A lysine on one of the target's helices lay at the heart of the binding site, met by side chains from all three complementarity-determining regions (CDRs) of the starting nanobody. The target was a carboxymuconolactone decarboxylase family protein from Pseudomonadota. All structures and binding outcomes described here were computed rather than measured.

Target sequence: MTIAEDNWNLIKKFTNLTLEDIEKQFVQIFPDLANKIIDDIYGSAYRRKHISMKTRHLITIGIISAMGGCENQLQFQLKAALSLGITPEEIREAFIQVAVFAGNARAINSATIFHSILTEEKINND

Starting nanobody sequence: QVQLQESGGGLVQAGGSLRLSCAASGSVSVSNFAGWYRQAPGKQREFVAISLVNNTEYAGSVKGRFTISRDNAKNTVYLQMNSLEPEDTAVYYCNVDWLLGGYWGQGTQVTVSA

Modelled complex:
Amino acid sequence: MTIAEDNWNLIKKFTNLTLEDIEKQFVQIFPDLANKIIDDIYGSAYRRKHISMKTRHLITIGIISAMGGCENQLQFQLKAALSLGITPEEIREAFIQVAVFAGNARAINSATIFHSILTEEKINND
Amino acid sequence: QVQLQESGGGLVQAGGSLRLSCAASGSVSVSNFAGWYRQAPGKQREFVAISLVNNTEYAGSVKGRFTISRDNAKNTVYLQMNSLEPEDTAVYYCNVDWLLGGYWGQGTQVTVSA
Repeated sequence: MTIAEDNWNLIKKFTNLTLEDIEKQFVQIFPDLANKIIDDIYGSAYRRKHISMKTRHLITIGIISAMGGCENQLQFQLKAALSLGITPEEIREAFIQVAVFAGNARAINSATIFHSILTEEKINND
Repeated sequence: QVQLQESGGGLVQAGGSLRLSCAASGSVSVSNFAGWYRQAPGKQREFVAISLVNNTEYAGSVKGRFTISRDNAKNTVYLQMNSLEPEDTAVYYCNVDWLLGGYWGQGTQVTVSA
């Protein structure tokens, strides 16, 4: 319970879902796998401090984009990136890395998904 | 089965206001990422507003005039649209992102007359 609380405090940076919502969704799929995923990501990898959380999440976006076939997770993780304060420009730089090292097809598919999330023209008053 | 139901669209004169609602049902929750998008005739669907964890983003064309909000108790997300202009005429779509997938509504028509 205390361990779940610590993981929950980190999870809240990536999603507005309640703890109950997360448990319901993973219970519908596979409870033991859901607990493993939470422990691996929020109990381990995302607690490491040698790179910032933003940097780690950009790496995650690059990996998921390069893999392909993870479009639902890519959409979620892109919105989570924006929630963490990662800029659209930084996200597009991750797609540049994907293009060079994993191929243009993967990069344009990922950029197309991001475009569907945020088709924003430049905001003048920043 | 309908999981997102938009309402509140209609015909309004320029300068007027409308409030769009998007009610989620079943296992779908508006508590995560919720957004509004629109598609005008002959144009691609474009971003209007999105509610994220610690911030809200608006398209430049609507910033200051539109406000996204949510009521988690009613499982509903809203778009308050003030100072409407003819250029705001479009079908407005609600989008809710669930942890393992996303959902789109069927859309509600907003028409702003000069």

Residues are numbered sequentially along each chain, not by an antibody scheme. That lysine, the target's Lys79, formed a salt bridge with the binder's Asp97 and a hydrogen bond with its Asn95, while binder residues Phe33, Ile50 and Leu52 packed around it. CDR1 also lay along the target's Thr15 to Leu17, CDR3 reached its Phe26 and Ile29, and the framework met its Ile117 to Thr119. Each trial mutated the best binder so far, called the baseline, and was compared with it.

In trial 1, with arginine in place of Asn55 and glutamine in place of Asp97, predicted affinity rose. In CDR2, Arg55 kept the hydrogen bond to the backbone of the target's Leu82. In CDR3, Gln97 traded the salt bridge with the target's Lys79 for a hydrogen bond and added packing against nearby Gln75 and Phe76. The longer side chain may have fitted this helix better, although neither mutation was tested alone. Elsewhere, binder Glu57 gained contact with target Leu118, and binder Phe47 lost its backbone hydrogen bond to target Thr119. Both mutations were carried forward.

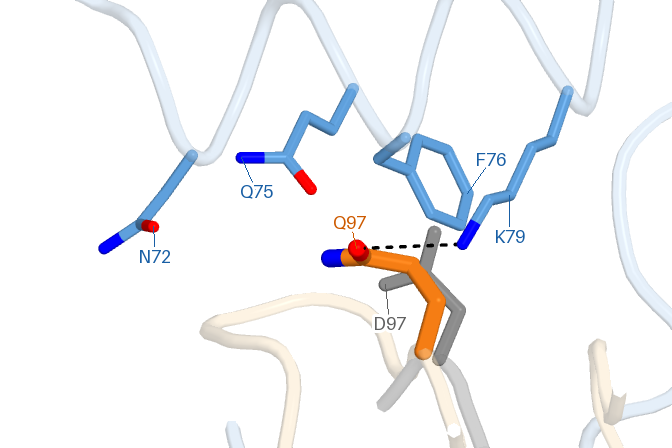
Glutamine (orange) in place of Asp97 (gray), with target residues Asn72, Gln75, Phe76 and Lys79 in blue. Here and below, any dashes link polar atoms that lie close in one sampled model; the description keeps to bonds found in a majority of the models.

Trial 2 checked alanine in place of Gln97 in silico, and it looked like a large downgrade. The variant could not be placed reliably on the target. A methyl group cannot hydrogen-bond to the target's Lys79 and offers little to its Gln75 and Phe76, which suggests that glutamine's reach, polarity or both mattered.

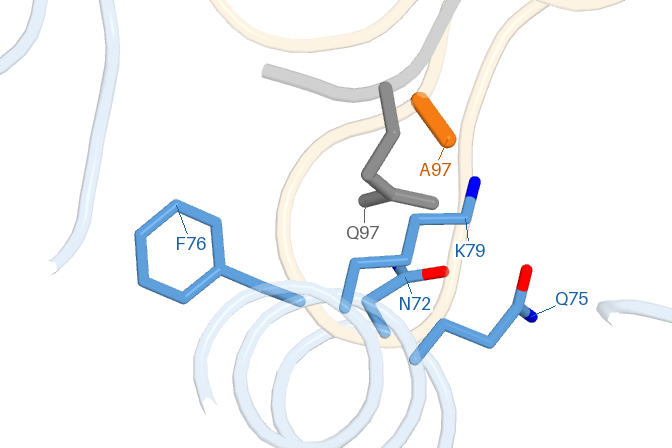
Alanine in place of Gln97, overlaid on the baseline pose near target Gln75, Phe76 and Lys79.

Against the baseline, the trial 3 variant, with aspartate in place of Gln97 and phenylalanine in place of Leu99, was predicted to bind far more weakly. No dependable complex emerged. Leu99 had rested against the target's Phe26 and Phe76, with backbone hydrogen bonds to its Gln25 and Gln73. Since the starting design had accommodated Asp97, crowding by the new ring is a plausible but unproven cause.

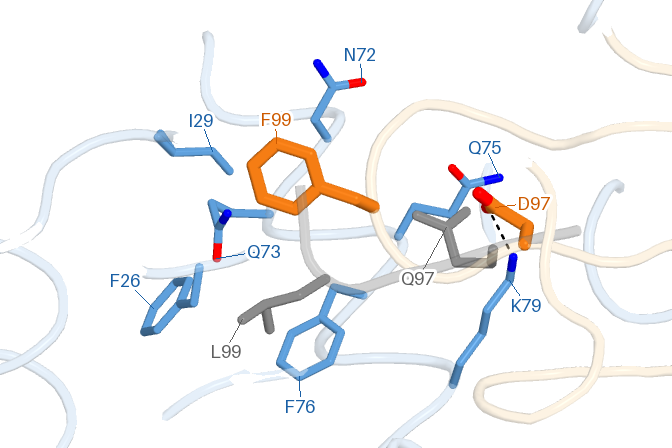
Phenylalanine in place of Leu99 and aspartate in place of Gln97, near target Phe26, Phe76 and Lys79.

With glutamate in place of Phe33 in trial 4, computed affinity fell sharply, and the binding mode became uncertain. This CDR1 ring had packed against the target's Thr15, Phe76, Lys79 and Ala80. Despite the nearby lysine, the patch probably favored a nonpolar surface over a carboxylate, which is costly to bury.

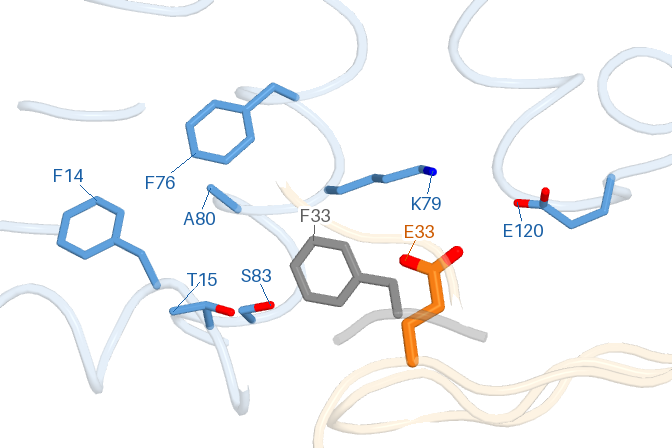
Glutamate in place of Phe33, near target Thr15, Phe76, Lys79 and Ala80.

Modelled in trial 5, isoleucine in place of Leu52 with phenylalanine in place of Leu100 appeared much worse and gave no trustworthy pose. Leu52 had touched the target's Lys79 and Leu82, and Leu100 its Gln25, Phe26 and Ile29. Both replacements remained hydrophobic, pointing to a problem of shape at one site or both.

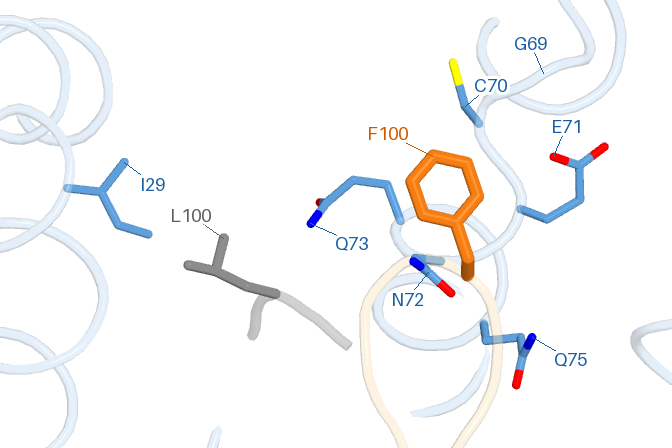
Phenylalanine in place of Leu100, overlaid on the baseline pose near target Ile29, Asn72 and Gln73.

The trial 6 variant, with leucine in place of Phe33 and tyrosine in place of Arg55, was expected to bind much more weakly than the baseline. Its placement was unresolved. Leucine may have covered the target's Phe76 and Ala80 less fully, or tyrosine may have forfeited the hydrogen bond to its Leu82 backbone.

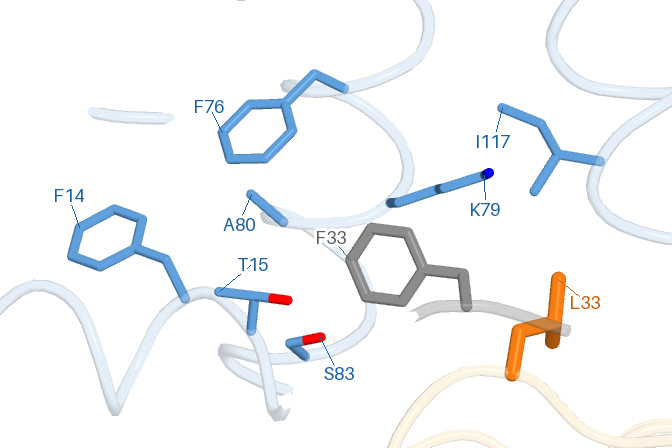
Leucine in place of Phe33, near target Phe76, Lys79 and Ala80.

When trial 7 introduced glycine in place of Arg55 and leucine in place of Gln97, predicted affinity dropped steeply, leaving no reliable interface. The original side chains had hydrogen-bonded to the target's Leu82 backbone and Lys79, respectively. Neither replacement has a side chain capable of this, which may explain the loss.

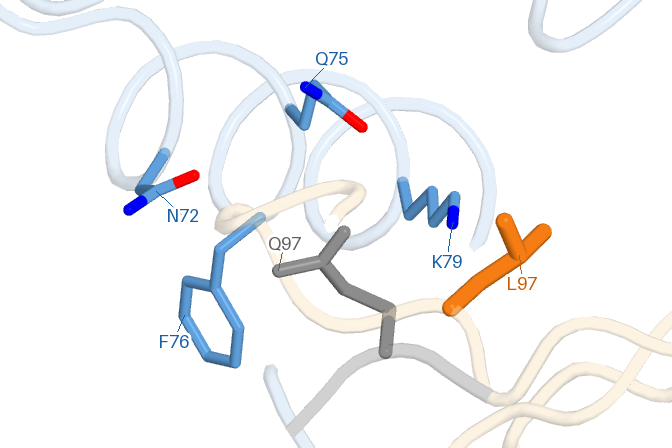
Leucine in place of Gln97, overlaid on the baseline pose near target Gln75, Phe76 and Lys79.

Trial 8 evaluated glutamine in place of Asn32 and tryptophan in place of Leu99, and the prediction was a severe downgrade without a settled pose. Asn32 had tied CDR1 to the target's Thr15 and Asn16 through hydrogen bonds. An extra methylene could have misaligned these, while tryptophan may have been too bulky beside the target's Phe26 and Phe76.

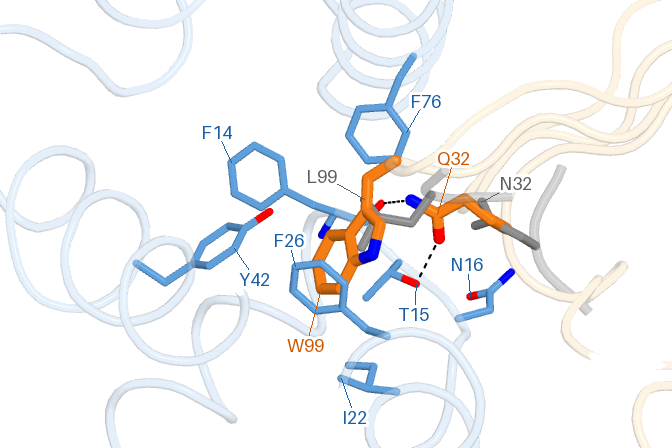
Tryptophan in place of Leu99 and glutamine in place of Asn32, near target Thr15, Asn16, Phe26 and Phe76.

Relative to the baseline, methionine in place of Phe33 with histidine in place of Gln97 gave far weaker modelled binding in trial 9. Both original residues had contacted the target's Phe76 and Lys79, so the pair presumably disturbed the same patch. The complex was too uncertain to show how.

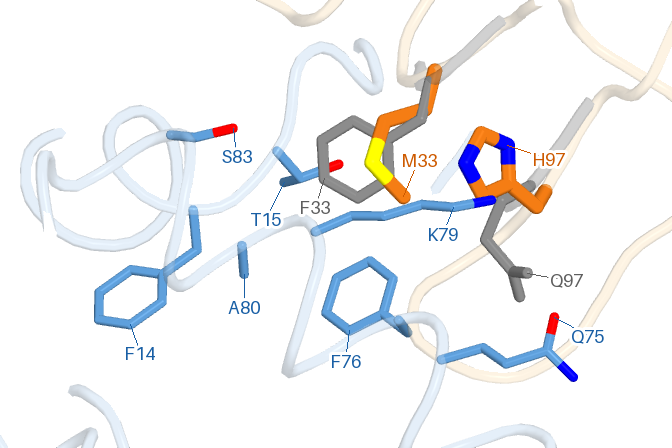
Methionine in place of Phe33 and histidine in place of Gln97, overlaid on the baseline pose near target Phe76 and Lys79.

With isoleucine in place of both Leu99 and Gly101 in trial 10, expected affinity declined greatly, and no clear binding mode remained. Gly101 had only grazed the target's Asn72, but glycine permits backbone angles that isoleucine resists. Either β-branched residue might have distorted CDR3 where it met the target's Phe26 and Phe76.

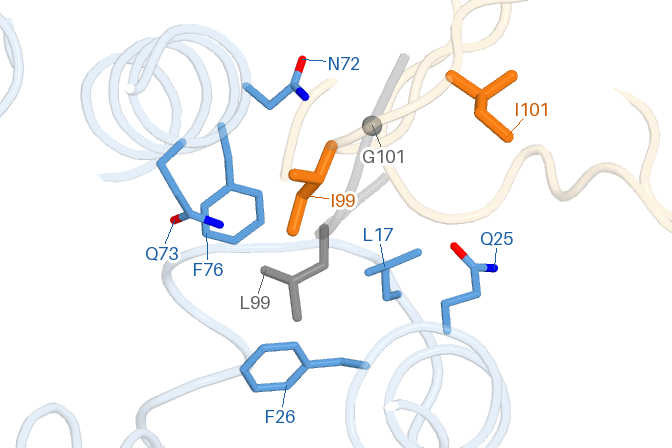
Isoleucine in place of Leu99 and Gly101, near target Phe26, Asn72, Gln73 and Phe76.

Checked computationally in trial 11, leucine in place of Phe33 with asparagine in place of Glu57 looked like a major setback. The model could not position the binder with confidence. Glu57 had packed against the target's Leu118. As in trial 6, loss of the Phe33 ring was a likely contributor, but a second mutation again prevented firm attribution.

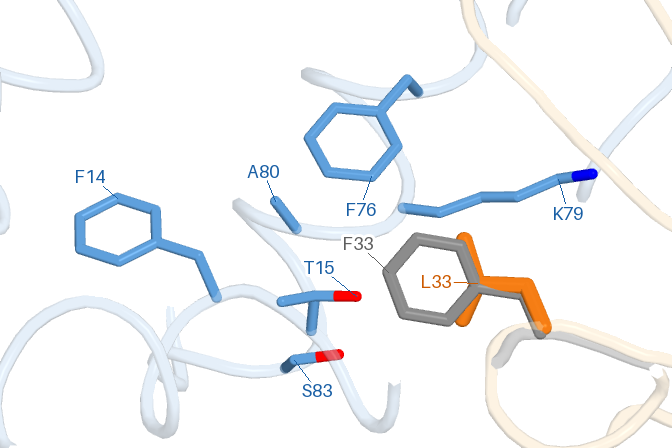
Leucine in place of Phe33, overlaid on the baseline pose near target Phe76, Lys79 and Ala80.

The trial 12 variant, carrying histidine in place of Phe33 and tryptophan in place of Gln97, was predicted to bind far less tightly than the baseline. It had no credible pose. Aromatic character alone seemed insufficient beside the target's Phe76 and Lys79, perhaps because histidine is more polar than phenylalanine and tryptophan much larger than glutamine.

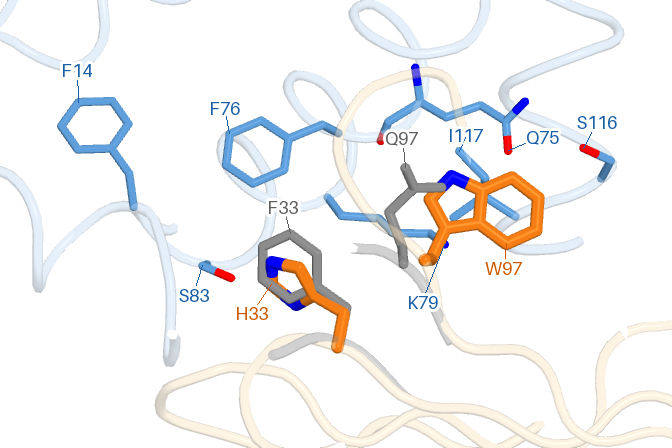
Tryptophan in place of Gln97 and histidine in place of Phe33, overlaid on the baseline pose near target Gln75, Phe76 and Lys79.

With isoleucine in place of Arg55 and phenylalanine in place of Leu100 in trial 13, computed affinity fell heavily, and the interface was poorly defined. Isoleucine's side chain cannot donate a hydrogen bond to the target's Leu82, and phenylalanine may have crowded its Phe26 and Ile29. Neither effect was isolated.

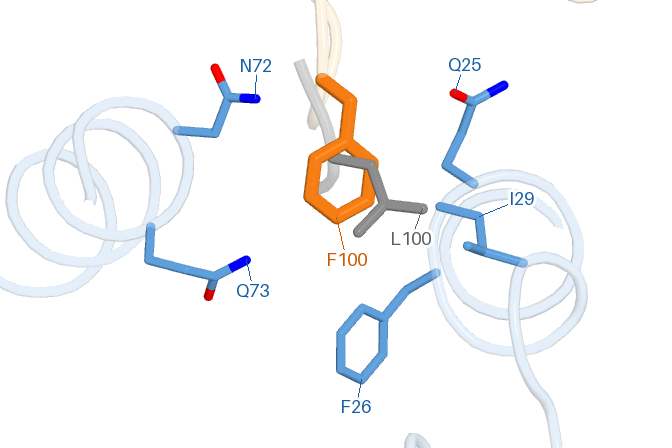
Phenylalanine in place of Leu100, near target Gln25, Phe26 and Ile29.

Trial 14 examined leucine in place of Glu57 in silico, and it looked like a large upgrade. This CDR2 position shifted its packing from the target's Leu118 to Ile123, in the loop near the C terminus. Binder Phe47 regained its backbone hydrogen bond to target Thr119 and touched neighboring Glu120, while binder Leu52 regained contact with target Ser83. A nonpolar side chain probably suited the leucine and isoleucine of this loop better than a carboxylate had. Leu57 joined the baseline.

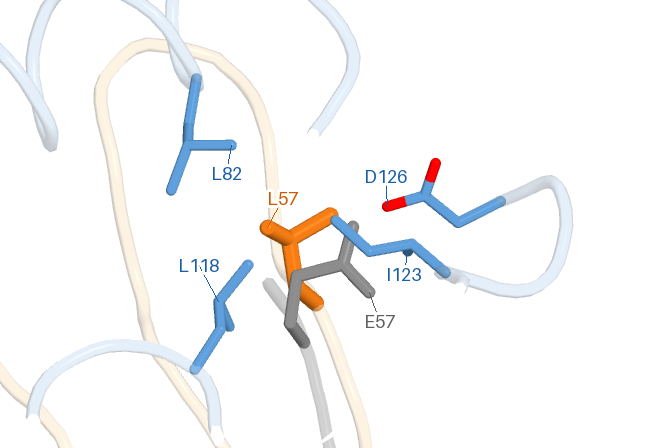
Leucine in place of Glu57, near target Leu82, Leu118, Ile123 and Asp126.

Against this new baseline, the trial 15 variant, with methionine in place of both Leu52 and Thr56, was modelled as binding much more weakly. Its orientation on the target was uncertain. Leu52 had nestled against the target's Lys79, Leu82 and Ser83, whereas Thr56 had scarcely reached its Asp126. Position 52 thus seemed to have more to lose, though either mutation could have been responsible.

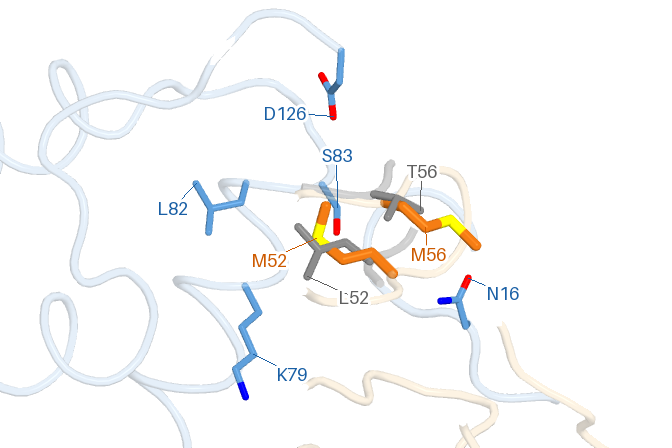
Methionine in place of Leu52 and Thr56, overlaid on the baseline pose near target Lys79, Leu82, Ser83 and Asp126.

With arginine in place of Ser31 and leucine in place of Trp98 in trial 16, predicted affinity increased. Ser31 had hydrogen-bonded to the target's Asp21. Arg31 made a salt bridge with it instead, packed along the target's Asn16, Leu17 and Thr18, and formed a backbone hydrogen bond to that asparagine. Leu98 preserved tryptophan's contact with target Gln25. Farther away, binder Thr56 gained a hydrogen bond between its backbone and that of target Asp126, binder Lys63 met target Asn124, and binder Phe47 left target Glu120. Arginine's length and charge offer a reasonable explanation, but the gain belongs to the pair, and both were kept.

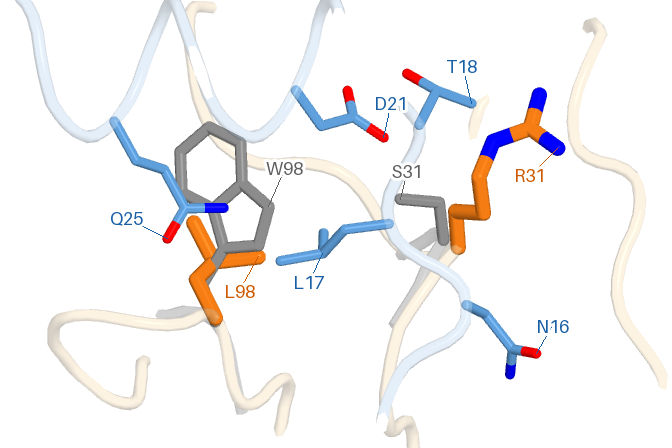
Arginine in place of Ser31 and leucine in place of Trp98, near target Asn16, Leu17, Thr18, Asp21 and Gln25.

Modelled in trial 17, leucine in place of Val53 appeared to be a large downgrade. Leucine retained valine's contacts with the target's Thr15, Asn16 and Ser83 and also reached its Phe14. However, binder Arg31 lost the salt bridge to target Asp21, and binder Asn32 and Phe47 lost backbone hydrogen bonds to target Asn16 and Thr119, respectively. The extra bulk may have nudged the nanobody out of register, buying local packing at the cost of polar contacts.

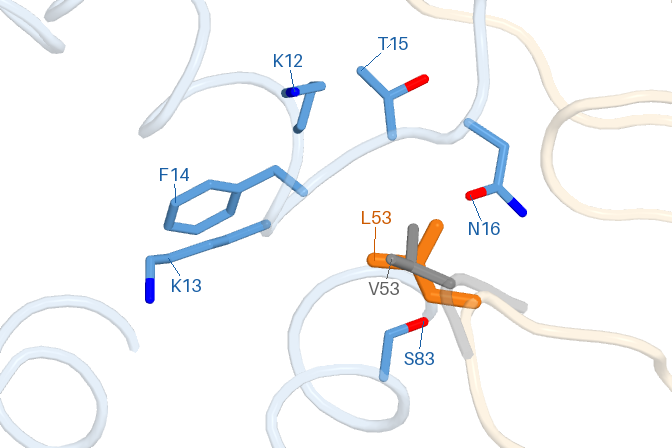
Leucine in place of Val53, near target Phe14, Thr15, Asn16 and Ser83.

The trial 18 variant, with glutamine in place of Ala59, was predicted to bind more weakly than the baseline. Neither residue made steady contact with the target, yet binder Thr56, Leu57 and Lys63 lost their respective interactions with target Asp126, Ile123 and Asn124. The effect was presumably indirect, and the contacts did not reveal how it arose.

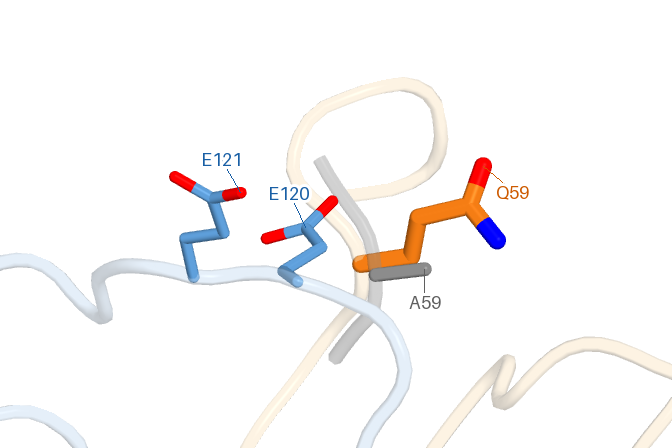
Glutamine in place of Ala59, with target Glu120 and Glu121.

The best design overall came from trial 16. It carried Arg31, Arg55, Leu57, Gln97 and Leu98, had a confidently modelled interface, and was predicted to bind far better than the starting nanobody.

Final nanobody sequence: QVQLQESGGGLVQAGGSLRLSCAASGSVSVRNFAGWYRQAPGKQREFVAISLVNRTLYAGSVKGRFTISRDNAKNTVYLQMNSLEPEDTAVYYCNVQLLLGGYWGQGTQVTVSA

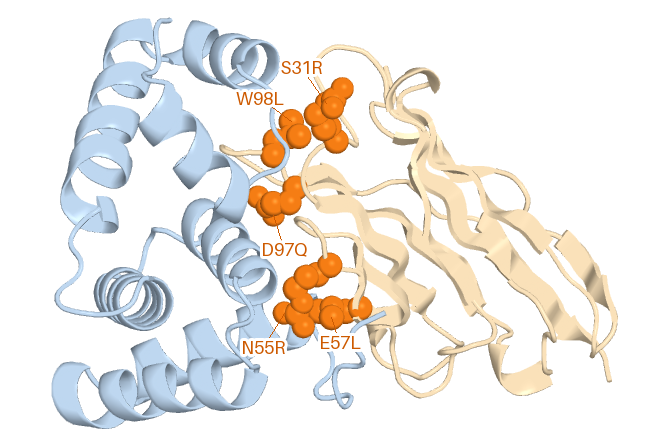
The final complex, with the target in pale blue, the binder in pale orange and side chains that differ from the start as orange spheres.

Taken together, the predictions favored a binder that enclosed the target's Phe76 and Lys79 with phenylalanine at position 33, aliphatic residues at 50, 52 and 99, and hydrogen-bonding amides at 95 and 97. Along the target's Thr15 to Asp21, the preferred binder offered a long, positive side chain at 31, asparagine at 32 and a compact valine at 53. It also kept a hydrogen-bond donor at 55 for the target's Leu82 backbone, and leucines at 98 and 100 against the helix bearing target Gln25. The target's C-terminal stretch was held by the binder's framework aromatics Tyr37 and Phe47 and by hydrophobic Leu57, the only gain traced to a single mutation.

The predictions argued most directly against an acid at binder position 33, truncation to alanine at 97, and enlargement to leucine at 53 or, less severely, to glutamine at 59. Aromatic residues at 99 or 100 and replacements of Asn32, Leu52 or Arg55 were also disfavored, although that evidence came only from paired mutations.